The target is an HTH arsR-type domain-containing protein from Micrococcales.

Target sequence: MVFGANPLRGAIIRLLALNPEGMTSGAIQRELNTTYQTVFRHLQEMESTGIVTSDAGEKRQGQRVIYVLDSSALRAALHGYEAYLLGG

Starting nanobody, numbered sequentially along the chain: QVQLVESGGGVVQAGGSLRLSCAASGSISSAVYEAWYRQAPGNVRRLVAAISSTEDITNYEDSVRGRFTISRDNAENTVSLQMNSLKPEDTAIYYCNVFDPPEFLDLTGGSWGQGTQVTVSS

Folding the sequences together gives this model.
């Protein structure tokens, strides 16, 4: 996996790419057969980059948060990283 | 962590222009990725424009292509978004994001500003 050493993050990204309308953390947890806390931690960390984003700031308490892959952001980050690696 | 402060938001009539600026408290010249996002009410925050550390690679959301221009100024340590031909659907909180080069691309280590409101009236 090119993205870090954590294959679960790649799996989350791929799952969100296959579900462009977005998913809750619970749905992601069930699809990947892993713990809720583990999925939630990865989503929180990845949201710092904007590659995974959500509607958390728009939700009232108790409403489920929807996570979405921003594929344009992912592509931009990959292109930027390629340039960085090549001496840019 | 890099600290980011957005400015330049406000209220403007449709067809108008605004220039957003994002000032960093640290160096952003080594950042892999610098970007503007926006979040309209009831929606996820989405990429508007991104620029690579080399400035040879830019990406724009389809709806803003040709109207918005992202640029960086290494001397001023800023990333800017020039927004022309503004439409009511551009109304949103705009956020700056900077992504430092990691040892590996581990999808963490980004920084967000606090956001600046842009309101486009018809």
């Amino acid at each position: 996996m090119v993205f870090g050493a954590n294959p679960l993050r790649g799996a989350i990204i791929r799952l969100l790419a296959l579900n462009p309308e977005g998913m809750t953390s619970g749905a992601i947890q069930r699809e990947l057969n892993t713990t809720y806390q583990t999925v939630f931690r990865h989503l929180q960390e990845m949201e710092s980059t904007g590659i995974v984003t959500s509607d958390a700031g728009e939700k009232r308490q108790g409403q489920r948060v929807i996570y979405v892959l921003d594929s344009s952001a992912l592509r931009a980050a990959l292109h930027g990283y390629e340039a960085y690696l090549l001496g840019g | 962590q890099v600290q980011l402060v957005e400015s330049g938001g406000g209220v403007v009539q449709a067809g108008g222009s605004l220039r957003l600026s994002c000032a960093a408290s640290g160096s952003i010249s080594s950042a892999v990725y610098e970007a503007w996002y926006r979040q309209a009410p009831g929606n996820v925050r989405r990429l508007v424009a991104a620029i690579s550390s080399t400035e040879d690679i830019t990406n724009y959301e389809d709806s803003v292509r040709g109207r918005f221009t992202i640029s960086r100024d290494n001397a001023e340590n800023t990333v800017s978004l020039q927004m022309n031909s503004l439409k009511p659907e551009d109304t949103a909180i705009y956020y700056c994001n900077v992504f430092d080069p990691p040892e590996f691309l581990d999808l963490t280590g980004g920084s967000w500003g606090q956001g600046t409101q842009v309101t486009v009236s018809s």

All structures and effects on binding described here were computed, not measured.

## Round 1: T58L/P102R

The first mutations were T58→L/P102→R, in the binder's CDR2 and CDR3, where neither original residue had a steady contact with the target. The pair was expected to help, and the variant became the reference for further mutations.

L58 lay against target A76, H79 and G80, with a backbone hydrogen bond to H79, while R102 reached target Y84. Both longer side chains probably added buried surface along this helix, though their contributions could not be separated.

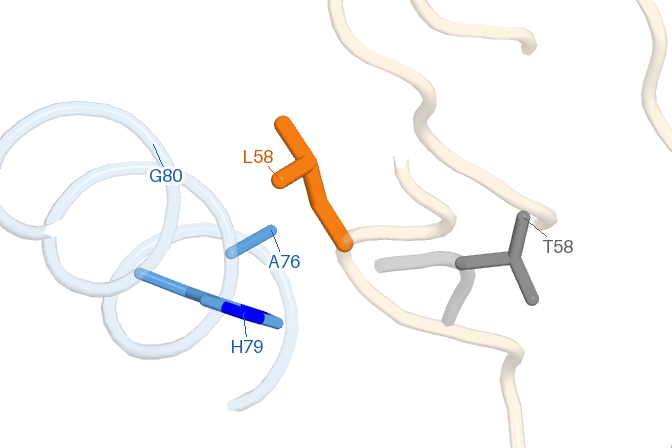
T58→L beside target A76, H79 and G80, with the old side chain gray, the new one orange and target residues blue. Here and below, any dashes link polar atoms that lie close in one sampled model; the discussion ignores those that don't recur across predictions.

## Round 2: L105T

L105→T replaced a CDR3 leucine that only grazed target R9 and Y81. Binding was expected to stay about the same, so the reference stood. T105 met target A5, and binder G110 gained a backbone hydrogen bond with target S48 while binder N97 lost its bond there, perhaps an even trade.

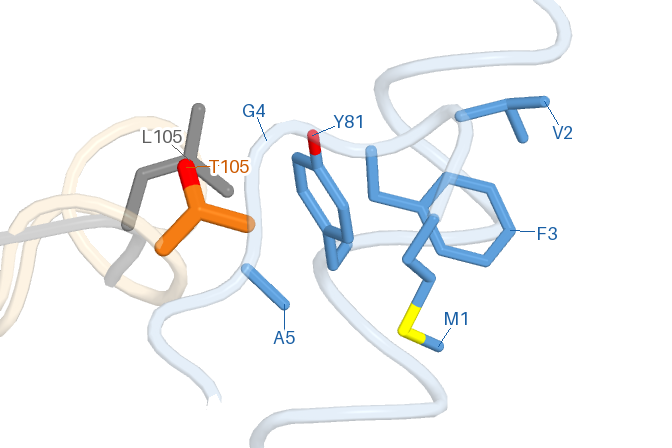
L105→T with target M1 through A5 and Y81.

## Round 3: R102V/S111R

R102→V/S111→R changed the arginine resting on target Y84 and a CDR3 serine that brushed target S48. This was expected to hurt and was dropped. Neither new residue held a steady contact, and binder Y37 and N97 lost hydrogen bonds to the target backbone at T49 and S48. Those uncompensated losses may have added up.

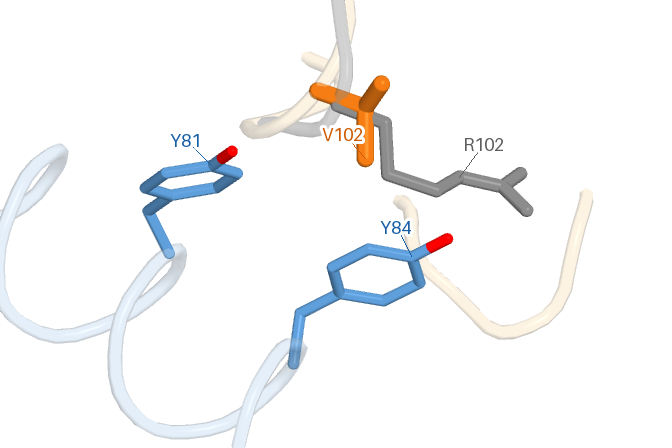
R102→V near target Y81 and Y84.

## Round 4: T54S/L105Q

Next came T54→S/L105→Q. T54, in CDR2, had made marginal contact with target G88, as had L105 with target R9 and Y81. The combination was expected to hurt, leaving the reference in place.

S54 had no lasting partner, and Q105 only skimmed target F3, G4 and Y81. Binder Y37 and T108 also lost contacts with target T49 and E45, but those changes alone did not explain the result.

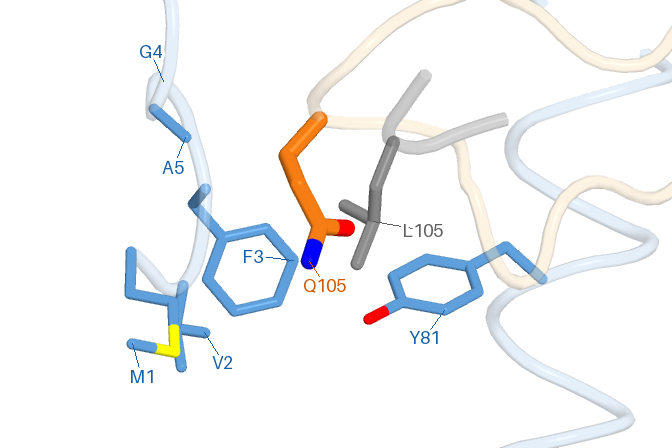
L105→Q with target M1 through A5 and Y81.

## Round 5: N59L/D106Y

Before N59→L/D106→Y, N59 in CDR2 touched target A76 and hydrogen-bonded to the backbone of target S72, while the backbone of D106 in CDR3 bonded to target R9. Little change in binding was expected, and neither mutation was kept.

L59 exchanged its hydrogen bond for packing against target S72. Y106 added contact with target A5 and kept the R9 bond, presumably because a main-chain interaction needs no particular side chain.

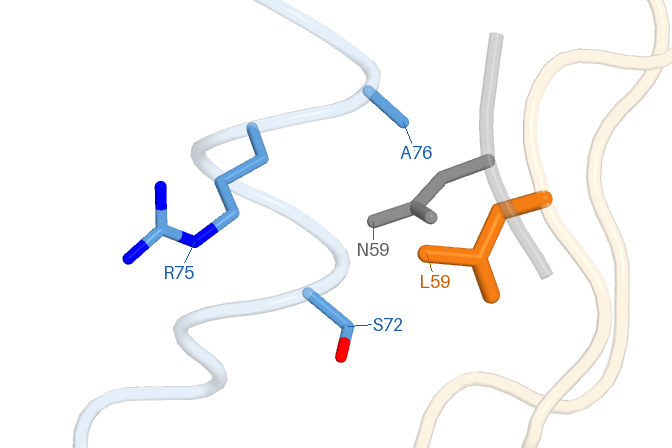
N59→L beside target S72, R75 and A76.

## Round 6: F99P

F99→P removed a CDR3 ring seated against target T49 and A77. It was expected to hurt badly and was discarded. The variant could not be placed reliably on the target, so there were no new contacts to read. Proline may have both emptied the ring's space and distorted the base of the loop.

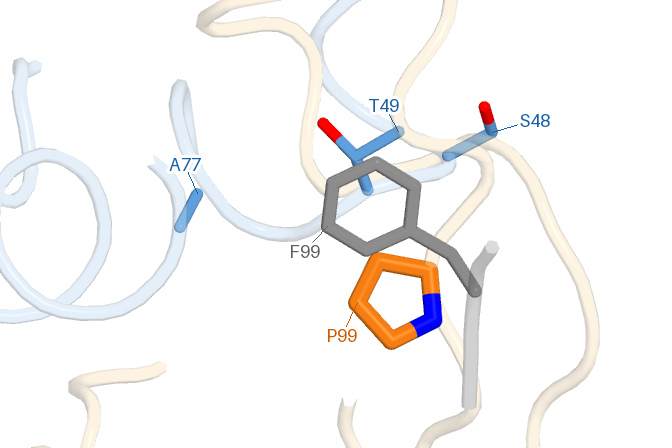
F99→P laid onto the earlier design's pose, with target S48, T49 and A77.

## Round 7: E103F

E103→F altered a CDR3 glutamate with no steady target contact. This mutation was expected to help, giving a new reference.

F103 made no steady contact either, and binder R46, L58 and N59 lost hydrogen bonds, so the contacts did not explain the gain. Removing a charge or changing the loop's preferred shape might have mattered.

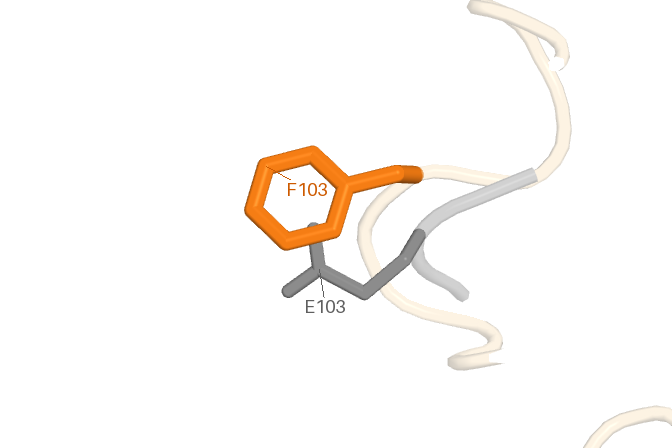
E103→F, with no target residue close enough to draw.

## Round 8: D106W/S111N

D106→W/S111→N revisited the aspartate bonded through its backbone to target R9 and the serine lightly touching target S48. Expected to hurt, the pair was set aside.

W106 preserved the backbone bond, but N111 found no stable partner. The hydrogen bonds lost in round 7 returned, while binder Y37 and N97 lost theirs to target G50 and S48, suggesting that the latter site mattered more.

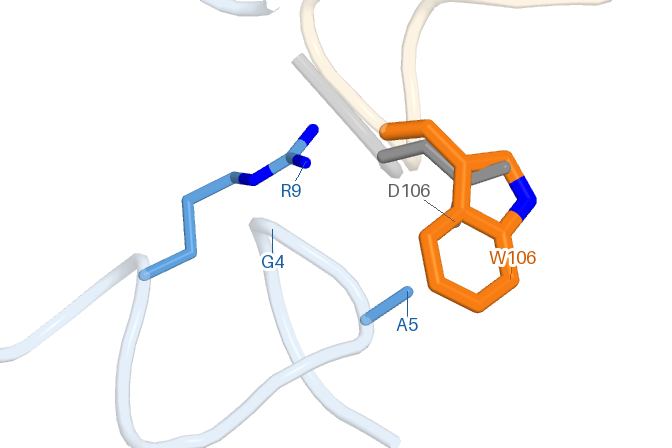
D106→W with target G4, A5 and R9.

## Round 9: N97L/G110T

In CDR3, N97→L/G110→T replaced the asparagine bonded to the backbone of target S48 and a glycine just touching target S48 and T49. The change was expected to hurt severely and went no further.

No reliable binding pose emerged. Leucine cannot make the asparagine's side-chain hydrogen bond, and threonine may have crowded the glycine's position; either could have been responsible.

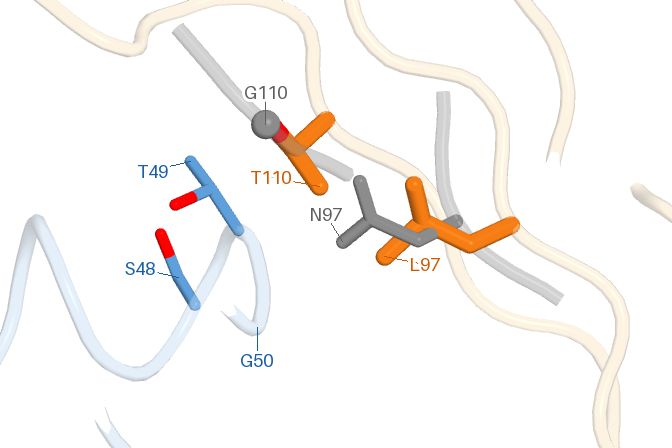
N97→L/G110→T with target S48, T49 and G50.

## Round 10: P101D/D106Y

P101→D/D106→Y changed a CDR3 proline lying against target Y81 and Y84, together with the backbone partner of target R9. These mutations were expected to hurt, and the reference held.

Y106 retained the backbone bond, but D101 only grazed target A77, Y81 and Y84. Since Y106 had been tolerated in round 5, the likelier problem was a carboxylate facing a largely nonpolar patch.

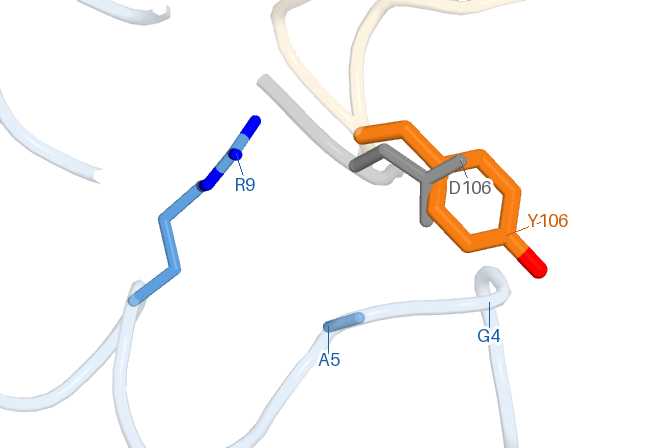
D106→Y with target G4, A5 and R9.

## Round 11: Y33L

Y33→L shortened a CDR1 residue that rested on target A76 and A77. It was expected neither to help nor to hurt appreciably, and was not adopted.

L33 still touched target A76. Binder F104 gained contact with target I51, and binder P101 exchanged target Y81 for G80. The tyrosine ring appeared dispensable, with gains and losses roughly balancing.

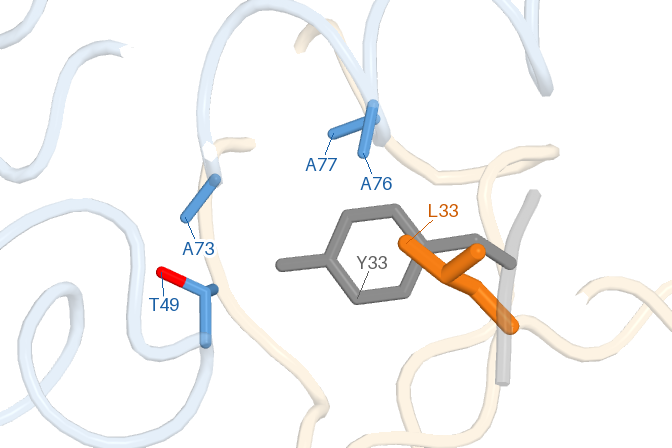
Y33→L among target T49, A73, A76 and A77.

## Round 12: L105F/T108N

L105→F/T108→N involved CDR3 residues in contact with target Y81 and E45, respectively. Together they were expected to hurt greatly, and both were dropped.

The new residues kept those partners, and F105 added target A5. However, binder D106 lost its backbone bond to target R9, and binder L107 left target M46. The mutations may have displaced the stretch of loop between them.

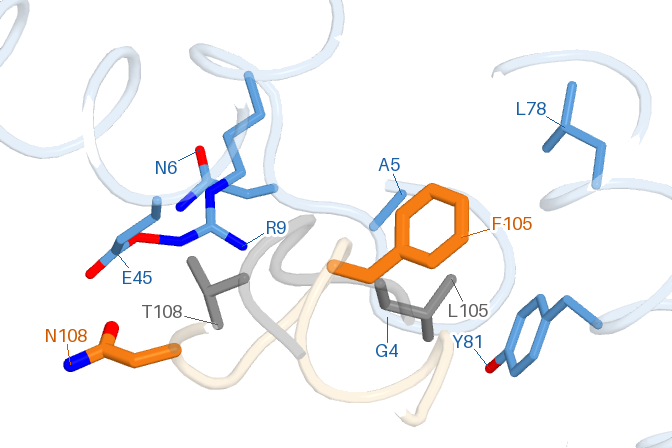
L105→F/T108→N with target residues including A5, R9, E45 and Y81.

## Round 13: Y33I/R102V

Y33→I/R102→V replaced the tyrosine on target A76 and A77 and an arginine that had no steady contact in this reference. The variant was rejected, as the pair was expected to hurt substantially.

I33 met target G80, and V102 met target Y84. Meanwhile, binder framework residues Y37, G42 and V44 lost contacts with target G50, E58 and V68. The whole nanobody may have shifted, although neither mutation could be blamed alone.

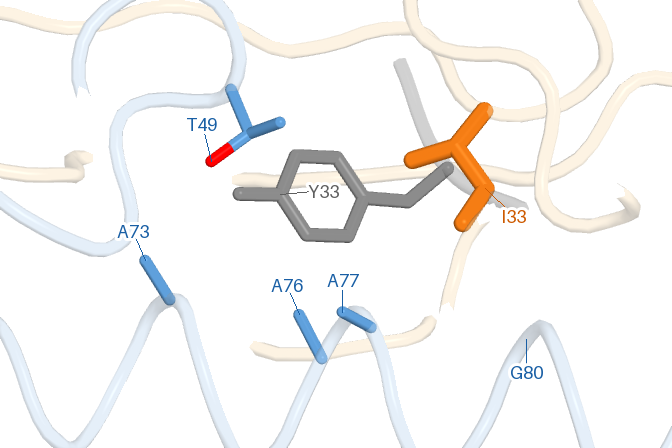
Y33→I with target T49, A73, A76, A77 and G80.

## Round 14: A50T/F99K

With A50→T/F99→K, the residues replaced were a CDR2 alanine brushing target A76 and the phenylalanine against target T49 and A77. This was expected to hurt considerably and was not carried forward.

T50 remained a marginal contact. K99 touched target T49 and hydrogen-bonded to its backbone, but no longer reached target A77, and several framework contacts disappeared. Taken with round 6, this suggested that position 99 needed nonpolar bulk, which a hydrogen bond could not replace.

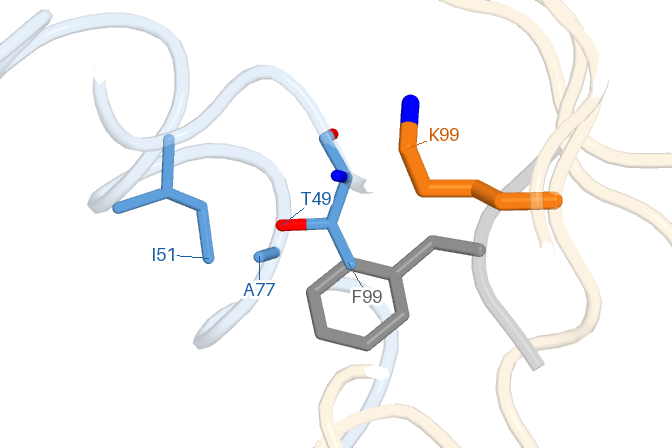
F99→K beside target T49, I51 and A77.

## Round 15: Y33I/P101V

Y33→I/P101→V changed two residues facing one target helix, the tyrosine at A76 and A77 and the proline at Y81 and Y84. The combination was expected to help and became the reference.

I33 settled against target A77, V101 covered target G80, Y81 and Y84, and binder F104 gained target I51. The two branched, nonpolar side chains probably fitted the helix better. Given round 13, the value of I33 seemed to depend on its accompanying mutation, and V101 was never tested alone.

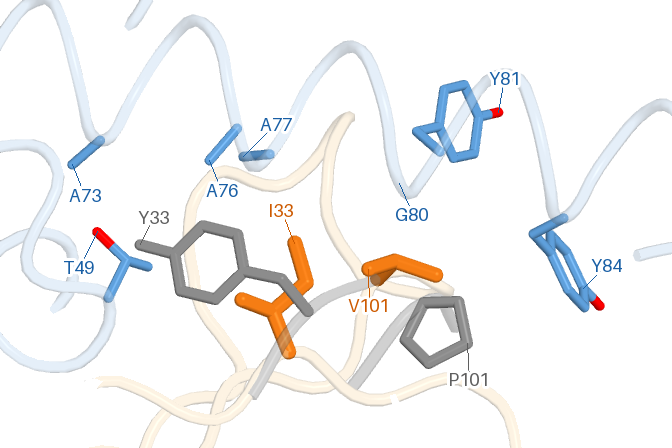
Y33→I/P101→V with target residues including A76, A77, G80, Y81 and Y84.

## Round 16: R102V/L107G

R102→V/L107→G replaced the arginine, now back against target Y84, and a CDR3 leucine touching target R9 and M46. The reference stayed, because these mutations were expected to hurt.

V102 maintained contact with target Y84. G107 made a backbone hydrogen bond to target R9 but gave up the leucine's packing. Lost hydrophobic contact and a more flexible loop were plausible causes, though V102 may have contributed.

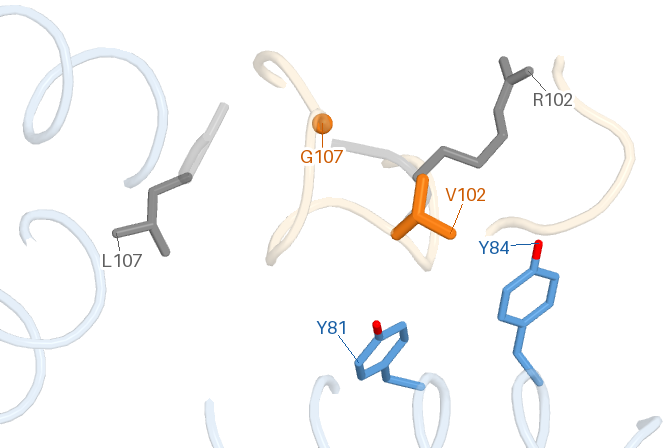
R102→V/L107→G with target Y81 and Y84, the old binder laid onto the new pose.

## What the predictions favored

The best design came from round 15 and carried Y33→I/T58→L/P101→V/P102→R/E103→F. Together, these mutations were expected to help greatly relative to the start, and the interface was modelled with confidence.

Final sequence: QVQLVESGGGVVQAGGSLRLSCAASGSISSAVIEAWYRQAPGNVRRLVAAISSTEDILNYEDSVRGRFTISRDNAENTVSLQMNSLKPEDTAIYYCNVFDVRFFLDLTGGSWGQGTQVTVSS

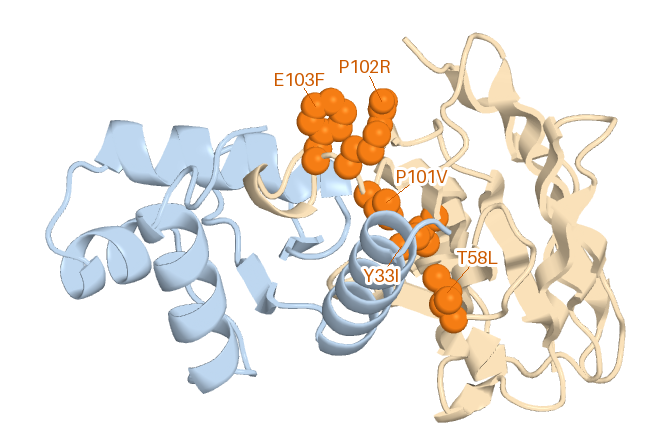
The final complex, with the target pale blue, the binder pale orange and side chains that differ from the start as orange spheres.

Along the target helix from S72 to Y84, the predictions favored mostly nonpolar binder side chains: aliphatic I33, L47, L58, V101 and L105, and aromatic F99 and F104, the last nestled among target I51, L74, A77, L78 and Y81. Binder R102 lay against target Y84, and phenylalanine was preferred to glutamate at 103 without any steady contact.

The favored design also hydrogen-bonded to the target backbone at E47, S48 and G50 through the side chains of binder W112, N97 and Y37, while framework V44 and R45 engaged target T53 to D55. At target R9, the backbone of binder residue 106 seemed more important than its side chain, with neighboring L107 supplying hydrophobic contact to target M46.

The predictions disfavored proline at binder position 99. With less certainty, because the mutations came in pairs, they also argued against charge at 99 or 101, valine at 102, glycine at 107, replacing N97 and G110 together, and changes that pull residues 106 and 107 away from the target.